The target was a cupin domain protein.

Target sequence: MCGCRSRDLEDDKRNKAIKIKTVFKLKMKLLTISLFGISTALSGVAYAHNYEGGITSSPIKIENKSTTVLNQQYNYPKGTPVINPLSVTLGPNESTDWHQHPVPMWIYVTKGSFTVDYGSKGKRVVKAGDSYIEAINWCHKGINGVKESKAIVVYLGESGVDNHIGCKRQ

Starting minibinder: QDADSEVLSAQRRLKRYARKNLGDDQEVTVYIRYRDKDGDVTDYRLVAIRSGGNIQSFVFRRRRRRRR

Predicted complex (target, then binder):
Amino acid sequence: MCGCRSRDLEDDKRNKAIKIKTVFKLKMKLLTISLFGISTALSGVAYAHNYEGGITSSPIKIENKSTTVLNQQYNYPKGTPVINPLSVTLGPNESTDWHQHPVPMWIYVTKGSFTVDYGSKGKRVVKAGDSYIEAINWCHKGINGVKESKAIVVYLGESGVDNHIGCKRQ
Amino acid sequence: QDADSEVLSAQRRLKRYARKNLGDDQEVTVYIRYRDKDGDVTDYRLVAIRSGGNIQSFVFRRRRRRRR
Repeated sequence: MCGCRSRDLEDDKRNKAIKIKTVFKLKMKLLTISLFGISTALSGVAYAHNYEGGITSSPIKIENKSTTVLNQQYNYPKGTPVINPLSVTLGPNESTDWHQHPVPMWIYVTKGSFTVDYGSKGKRVVKAGDSYIEAINWCHKGINGVKESKAIVVYLGESGVDNHIGCKRQ
Repeated sequence: QDADSEVLSAQRRLKRYARKNLGDDQEVTVYIRYRDKDGDVTDYRLVAIRSGGNIQSFVFRRRRRRRR
């Protein structure tokens, strides 16, 4: 029995009758108008017309754009920059110690929700989708509920300065 | 006997260890369990991370009430 032979005949005639030419997306028409059209007219069309995918962007919500979550004014550090991004997980019923940051820290909550206790400045609940600059030089504590929470934290720090310092509630 | 004092001591030891042994962007975690006289348990998760020539350290805690 020669199945290959009959299969090949079938591919040769019928199954391969339909050729899909989909690579026309790559071939930009730069011929005819290449003399003048190299000029400008066609460039924009080609880009927009063939743009089917790729990266899109949208802003992430931030509580305040120019202050910390406690409305403190701040500046970027003047020393040699040291950026420290962290992925932080708070497990069920976990809390942090009382701590503070001498440098700006952006935080973006990616999963769950938790409470930040700022002592005399009150408490705030933060949840997935929220972002803010954490309090600077002000002691605070993160308190998680019964479900896991996650955040991305970026210290906008500088050489020789600790990002995370223990402290006493204020 | 004070859990806070013992946890702070452990954190200092962990930071010292991290300073000697971690490369940049590496971390080490230590778990501590403390039981008080009432039988309540507090679990601590101490993390030290080396980044940018500095050691960052964190203390996370979770209290568990003893079940009857």

Every structure and binding effect here was computed, not measured, with each verdict resting on a prediction model's assessment of the interface.

The first design combined F58N, F60I and R62E, and predicted affinity decreased sharply. In the starting binder's third strand, Phe58 had rested against target Leu86 and His164, Phe60 against target Leu90 and Thr96, and Arg62 along target Asn93 and Glu94, with a hydrogen bond to the Pro92 backbone. The variant could not be placed reliably. Removing the aromatic rings or bringing an acid near target Glu94 could each have been costly. The starting binder remained the incumbent, the best design so far.

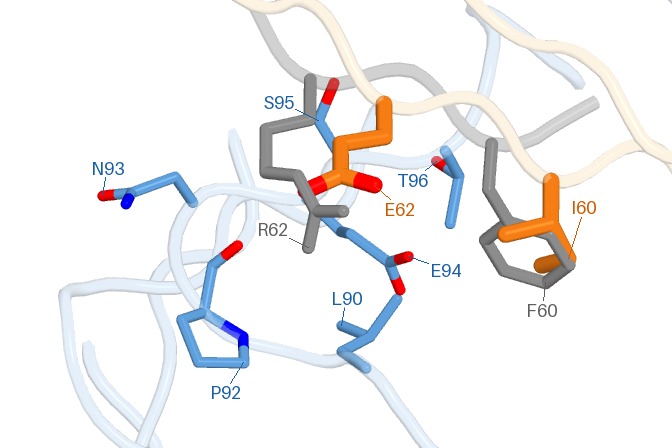
F60I and R62E near target Leu90, Pro92, Glu94 and Thr96, with old side chains in gray, new ones in orange and target residues in blue. The close-ups each come from a single predicted structure, whose polar contacts are dashed; only those that persist from model to model count as bonds in the text.

S57L, F60Y and R61L together left predicted affinity essentially unchanged. Binder Leu57 only grazed target His164, to which Ser57 had made a backbone hydrogen bond. Although the binder shifted, its Tyr60 still lay against target Leu90 and Thr96, and its Leu61 kept the main-chain pairing with target Ser95, which needs no particular side chain. These substitutions were not kept.

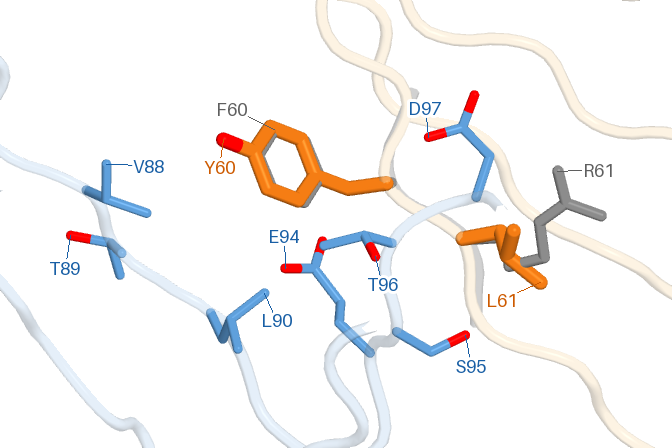
F60Y and R61L beside target Leu90, Ser95, Thr96 and Asp97.

Q56M increased predicted affinity. The binder's Gln56, in the third strand, had touched and hydrogen bonded to target Asn163. Methionine gave up that bond but, in an adjusted pose, reached target Asn84, Leu86 and Tyr155 as well as Asn163. A flexible nonpolar side chain probably suited the leucine and tyrosine surfaces better than an amide did. This design became the incumbent.

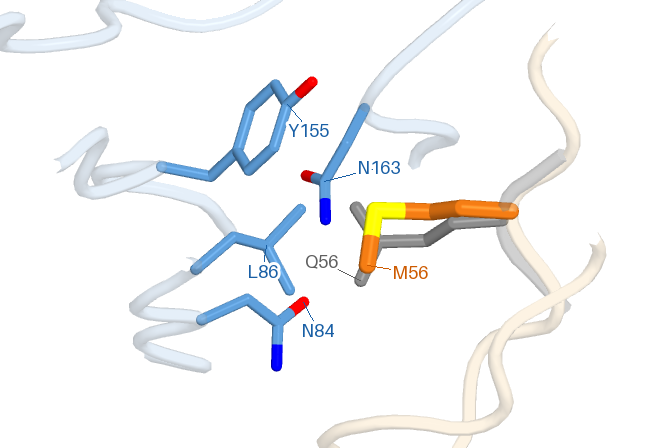
Q56M among target Asn84, Leu86, Tyr155 and Asn163.

D25G made no appreciable difference to predicted binding. The pose moved, but neither aspartate nor glycine at this position in the binder's first strand engaged the target consistently. Asp25 was retained.

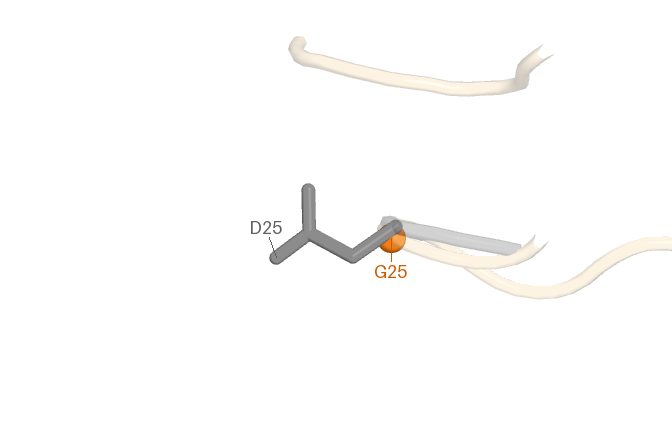
D25G on the binder, with no target residue near enough to draw.

With R12S, predicted affinity again stayed about level. The binder shifted, yet this position in its first helix had no lasting target contact before or after, so removing the charge broke no evident interaction. The incumbent stood.

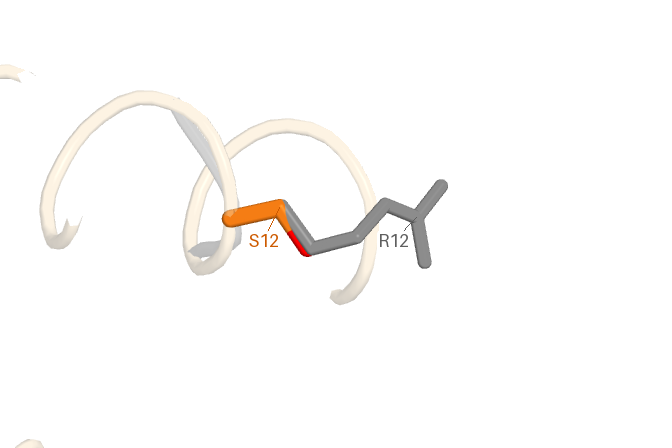
R12S, with the old binder overlaid on the new pose and no target residue within drawing range.

R45M was predicted to impair binding severely. From the binder's second strand, Arg45 had formed a salt bridge with target Glu94 and a hydrogen bond to the backbone of target Thr89. Methionine is also long but offers neither a charge nor a side-chain donor, which may be why no dependable pose emerged. Arginine stayed.

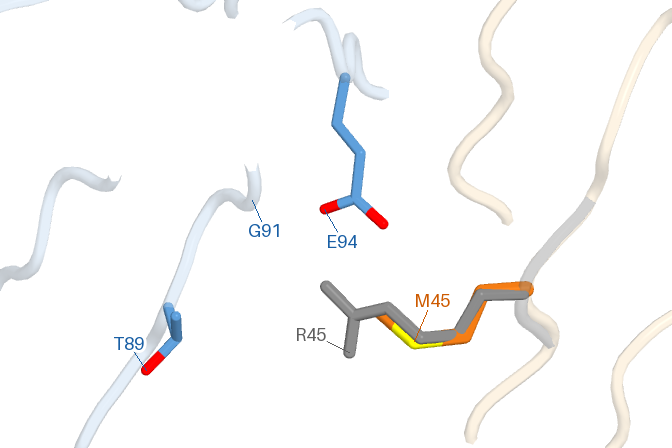
R45M, with the variant placed on the earlier pose beside target Thr89, Gly91 and Glu94.

Predicted affinity decreased with F60H. The binder's Phe60 had spanned target Leu90 and Thr96, whereas histidine, in a shifted pose, touched only Thr96. The smaller, more polar ring seemed a poor partner for the leucine, which both phenylalanine and tyrosine had reached. The substitution was dropped.

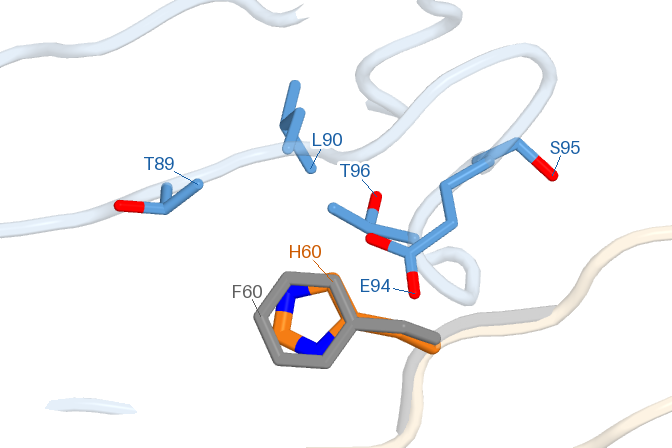
F60H near target Leu90, Glu94 and Thr96.

F60E, at the same position, caused a large decrease in predicted affinity. No trustworthy arrangement of the complex was found, so the new contacts were unknown. In the old pose, a carboxylate would have replaced the ring against target Leu90 and Thr96, probably shedding water without a compensating partner and sitting near the like charge of target Glu94. The incumbent kept Phe60.

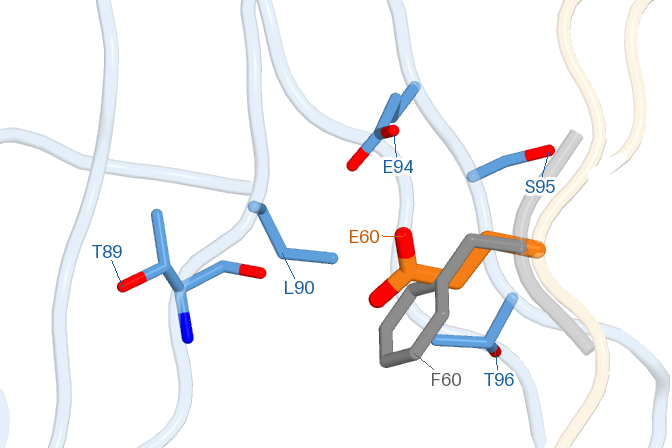
F60E, with the variant superposed on the earlier pose near target Leu90, Glu94 and Thr96.

G52N was predicted to improve binding. Gly52, in the loop between the binder's second and third strands, had made no persistent contact, while asparagine hydrogen bonded to the backbone of target Ile83. The binder also resettled so that its Asn54 touched and hydrogen bonded to target Asn84. The benefit may therefore have come from both the new amide and the repositioning of its neighbours. Asn52 joined Met56 in the incumbent.

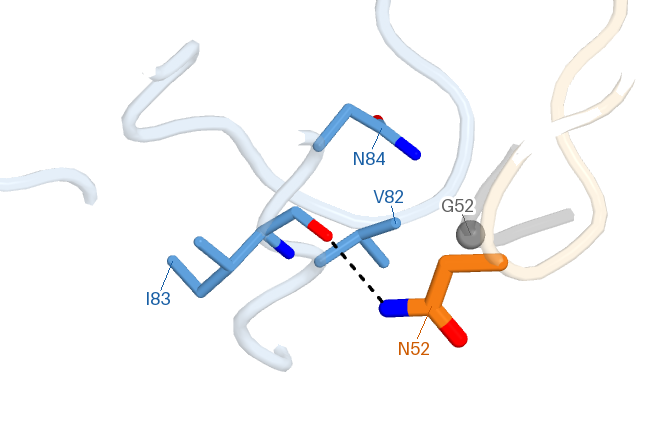
G52N beside target Val82, Ile83 and Asn84, with the old binder overlaid on the new pose.

V30R had little effect on predicted affinity. Val30, in the binder's first strand, had only brushed target Ile18, and arginine found no stable partner as the pose changed. There was apparently little to lose here, and the substitution was not adopted.

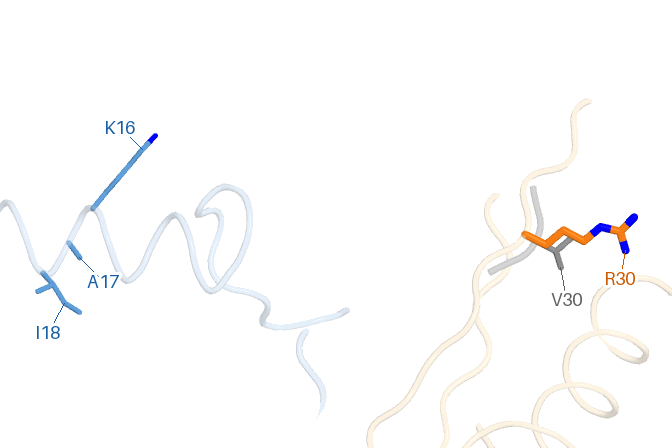
V30R near target Lys16, Ala17 and Ile18.

The reversion M56Q decreased predicted affinity. Glutamine recovered its hydrogen bond to target Asn163 and still touched Asn84 and Leu86, but it no longer reached target Tyr155. The binder's Asn54 also stopped resting against target Asn84. The hydrogen bond seemed not to repay the lost packing, and Met56 remained.

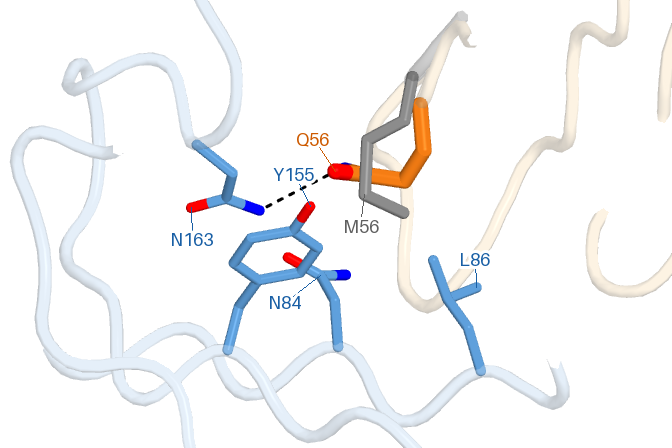
M56Q among target Asn84, Leu86, Tyr155 and Asn163, with the old binder superposed on the new pose.

R45K was predicted to impair binding. Lysine preserved the salt bridge to target Glu94, but the hydrogen bond to the target's Thr89 backbone disappeared and the binder moved. The penalty was milder than with methionine, suggesting that charge did part of the work and that arginine's broad guanidinium group added to it by reaching both partners at once. The incumbent was unchanged.

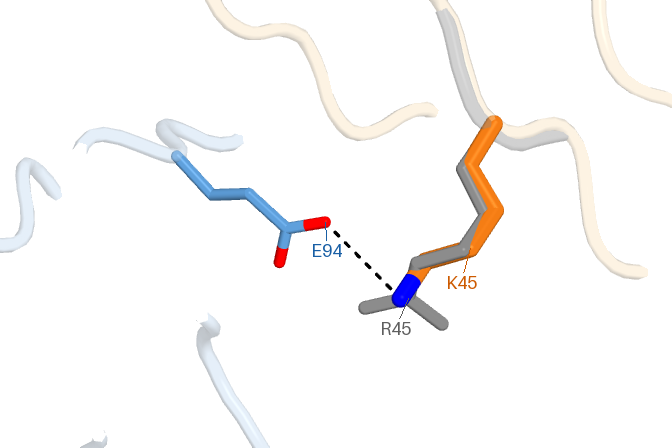
R45K and target Glu94, with the old binder laid over the new pose.

Combining D25Y, V28Y and R45Q decreased predicted affinity steeply. The binder's first-strand Asp25 and Val28 had had no regular contact with the target, whereas its Arg45 had held target Thr89 and Glu94. The variant gave no reliable pose and was discarded. Neutral glutamine cannot form a salt bridge, making it the likeliest cause given the methionine result, though the tyrosines could have contributed.

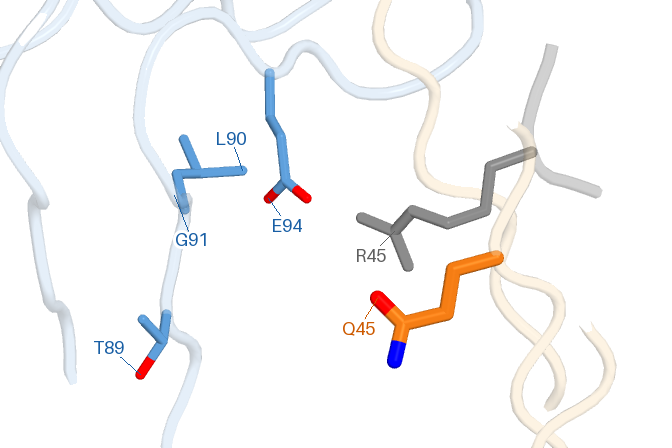
R45Q near target Thr89, Leu90, Gly91 and Glu94.

Combining I32L, N54K and R61S increased predicted affinity. Binder position 32, in the first strand, made no sustained contact either way. At the start of the third strand, Lys54 exchanged asparagine's contacts with target Asn84 for a longer reach, lying along target Val82 and hydrogen bonding to Asn163 and the backbones of Glu158 and Val161. Such a site suits a hydrocarbon stem tipped with a donor group. Binder Ser61 kept the main-chain bond to target Ser95 but lacked the salt bridge that Arg61 had been making with target Asp97, and binder Asn52 gained contact with target Val82. This design alone could not apportion the credit, and all three substitutions passed into the incumbent.

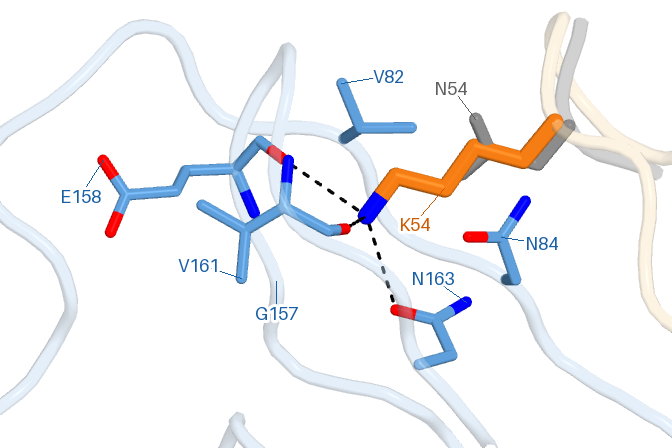
N54K among target Val82, Asn84, Glu158, Val161 and Asn163.

Restoring arginine with S61R was predicted to impair binding greatly. The salt bridge to target Asp97 returned and the pairing with target Ser95 survived, but the binder shifted. Its Ser51 lost a backbone hydrogen bond to target Asn84, and its Lys54 let go of target Val82 and the Glu158 backbone. Ser61 thus mattered in this background and was kept, perhaps because a small residue here let the far end of the strand seat properly.

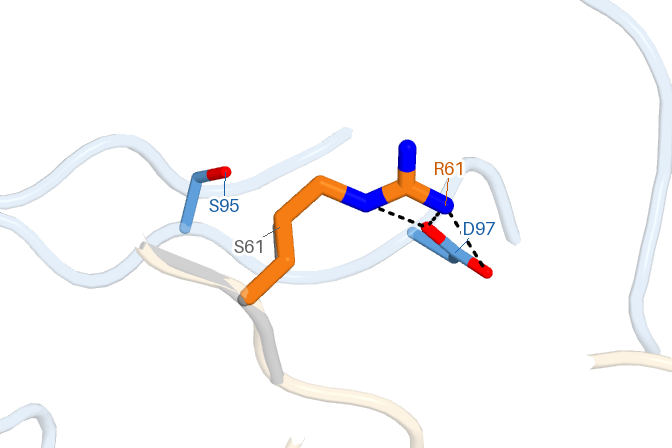
S61R beside target Ser95 and Asp97, with the old binder overlaid on the new pose.

K54L lowered predicted affinity. Leucine has no side-chain donor to replace lysine's bonds to target Glu158, Val161 and Asn163. It also left target Val82, making only glancing contact with Asn84, Val161 and Asn163. In the altered pose, binder Asn52 gained a hydrogen bond to target Asn84 while binder Ser51 lost its backbone bond to that residue. Nonpolar bulk alone appeared insufficient, and Lys54 stayed.

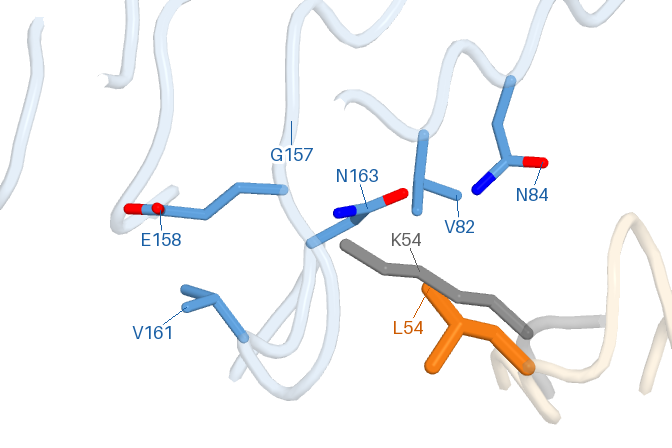
K54L near target Val82, Asn84, Glu158, Val161 and Asn163.

A design carrying R19K, K54Q and M56E was predicted to impair binding. Position 19, in the binder's first helix, had no consistent target partner in either form. Binder Gln54 still touched target Val82 but made none of lysine's hydrogen bonds. Binder Glu56 contacted target Leu86 and Tyr155 and bonded to Asn163, but lost Asn84, and the shifted pose brought binder Phe60 against target Val88. Either the missing lysine bonds or a charge beside nonpolar surface could explain the decrease, and the incumbent held.

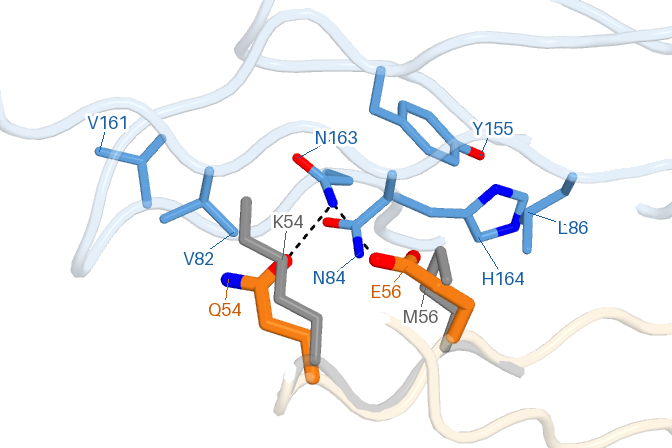
K54Q and M56E near target Val82, Leu86, Tyr155 and Asn163, with the old binder superposed on the new pose.

With K54N, V59A and R62K, predicted affinity decreased. In the binder's third strand, Ala59 preserved valine's packing and main-chain bond with target Asp97, and Lys62 lay against target Asn93 and Glu94 as arginine had. Binder Asn54 returned to target Asn84, giving up lysine's wider network, and binder Asn52 lost touch with target Val82. The contacts pointed toward position 54, although its effect was not isolated. None of the three was carried forward.

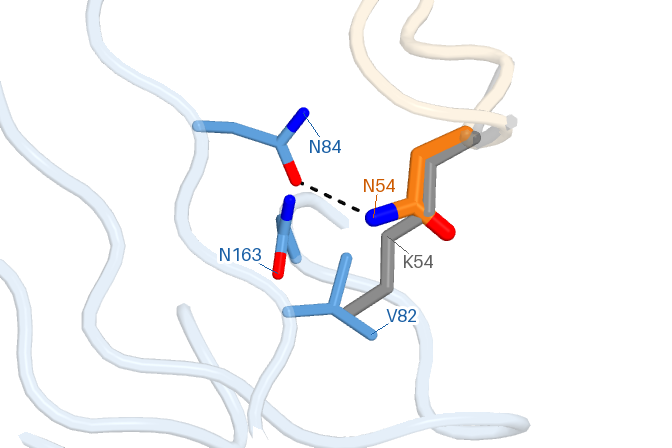
K54N beside target Val82, Asn84 and Asn163.

M56Q, now made alongside Lys54 and Ser61, was again predicted to impair binding. This time glutamine kept target Tyr155 and hydrogen bonded to Asn163, but lost Asn84 and Leu86. Binder Ser51 also lost a hydrogen bond to target Asn84, and binder Asn52 its contact with target Val82. In every background, glutamine had covered only part of the patch that methionine spanned, which probably explained the preference. Met56 was retained.

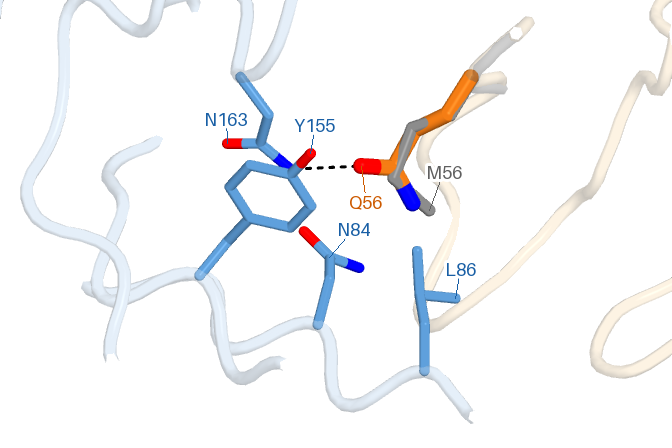
M56Q among target Asn84, Leu86, Tyr155 and Asn163, with the old binder laid over the new pose.

The best design overall carried I32L, G52N, N54K, Q56M and R61S. Its predicted binding was far better than that of the starting binder, and its interface was modelled with confidence.

Final sequence: QDADSEVLSAQRRLKRYARKNLGDDQEVTVYLRYRDKDGDVTDYRLVAIRSNGKIMSFVFSRRRRRRR

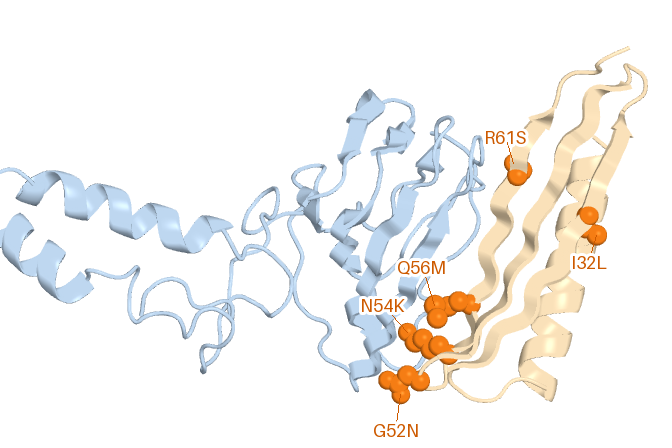
The whole final complex, with the target in pale blue, the binder in pale orange and side chains that differ from the start as orange spheres.

For this target, the predictions favored a binder whose third strand paired with target Asp97 and Ser95 through the main chain of positions 59 and 61, with nonpolar side chains covering the adjacent surface. Binder Met56 spanned target Asn84, Leu86, Tyr155 and Asn163, and position 60 called for a large aromatic ring against target Leu90 and Thr96, with tyrosine apparently tolerated in place of phenylalanine. Binder Ile49 and Phe58 also covered target Leu86, and binder Arg62 lay along target Asn93 and Glu94, though none of these was tested alone.

Around that core, the predictions favored polar side chains able to reach the target's backbone: binder Arg45 for target Thr89 and the charge of Glu94, binder Asn52 for target Ile83, and binder Lys54 for target Glu158 and Val161, with binder Ser51 holding target Asn84 nearby. They argued against histidine or an acid at binder position 60, glutamine at 56, leucine at 54 and any of the replacements tried at 45, especially the neutral ones. With Lys54 present, they also strongly preferred serine at 61 to arginine, despite the salt bridge that arginine offered. The single substitutions tried in the binder's first helix and first strand brought no predicted gain.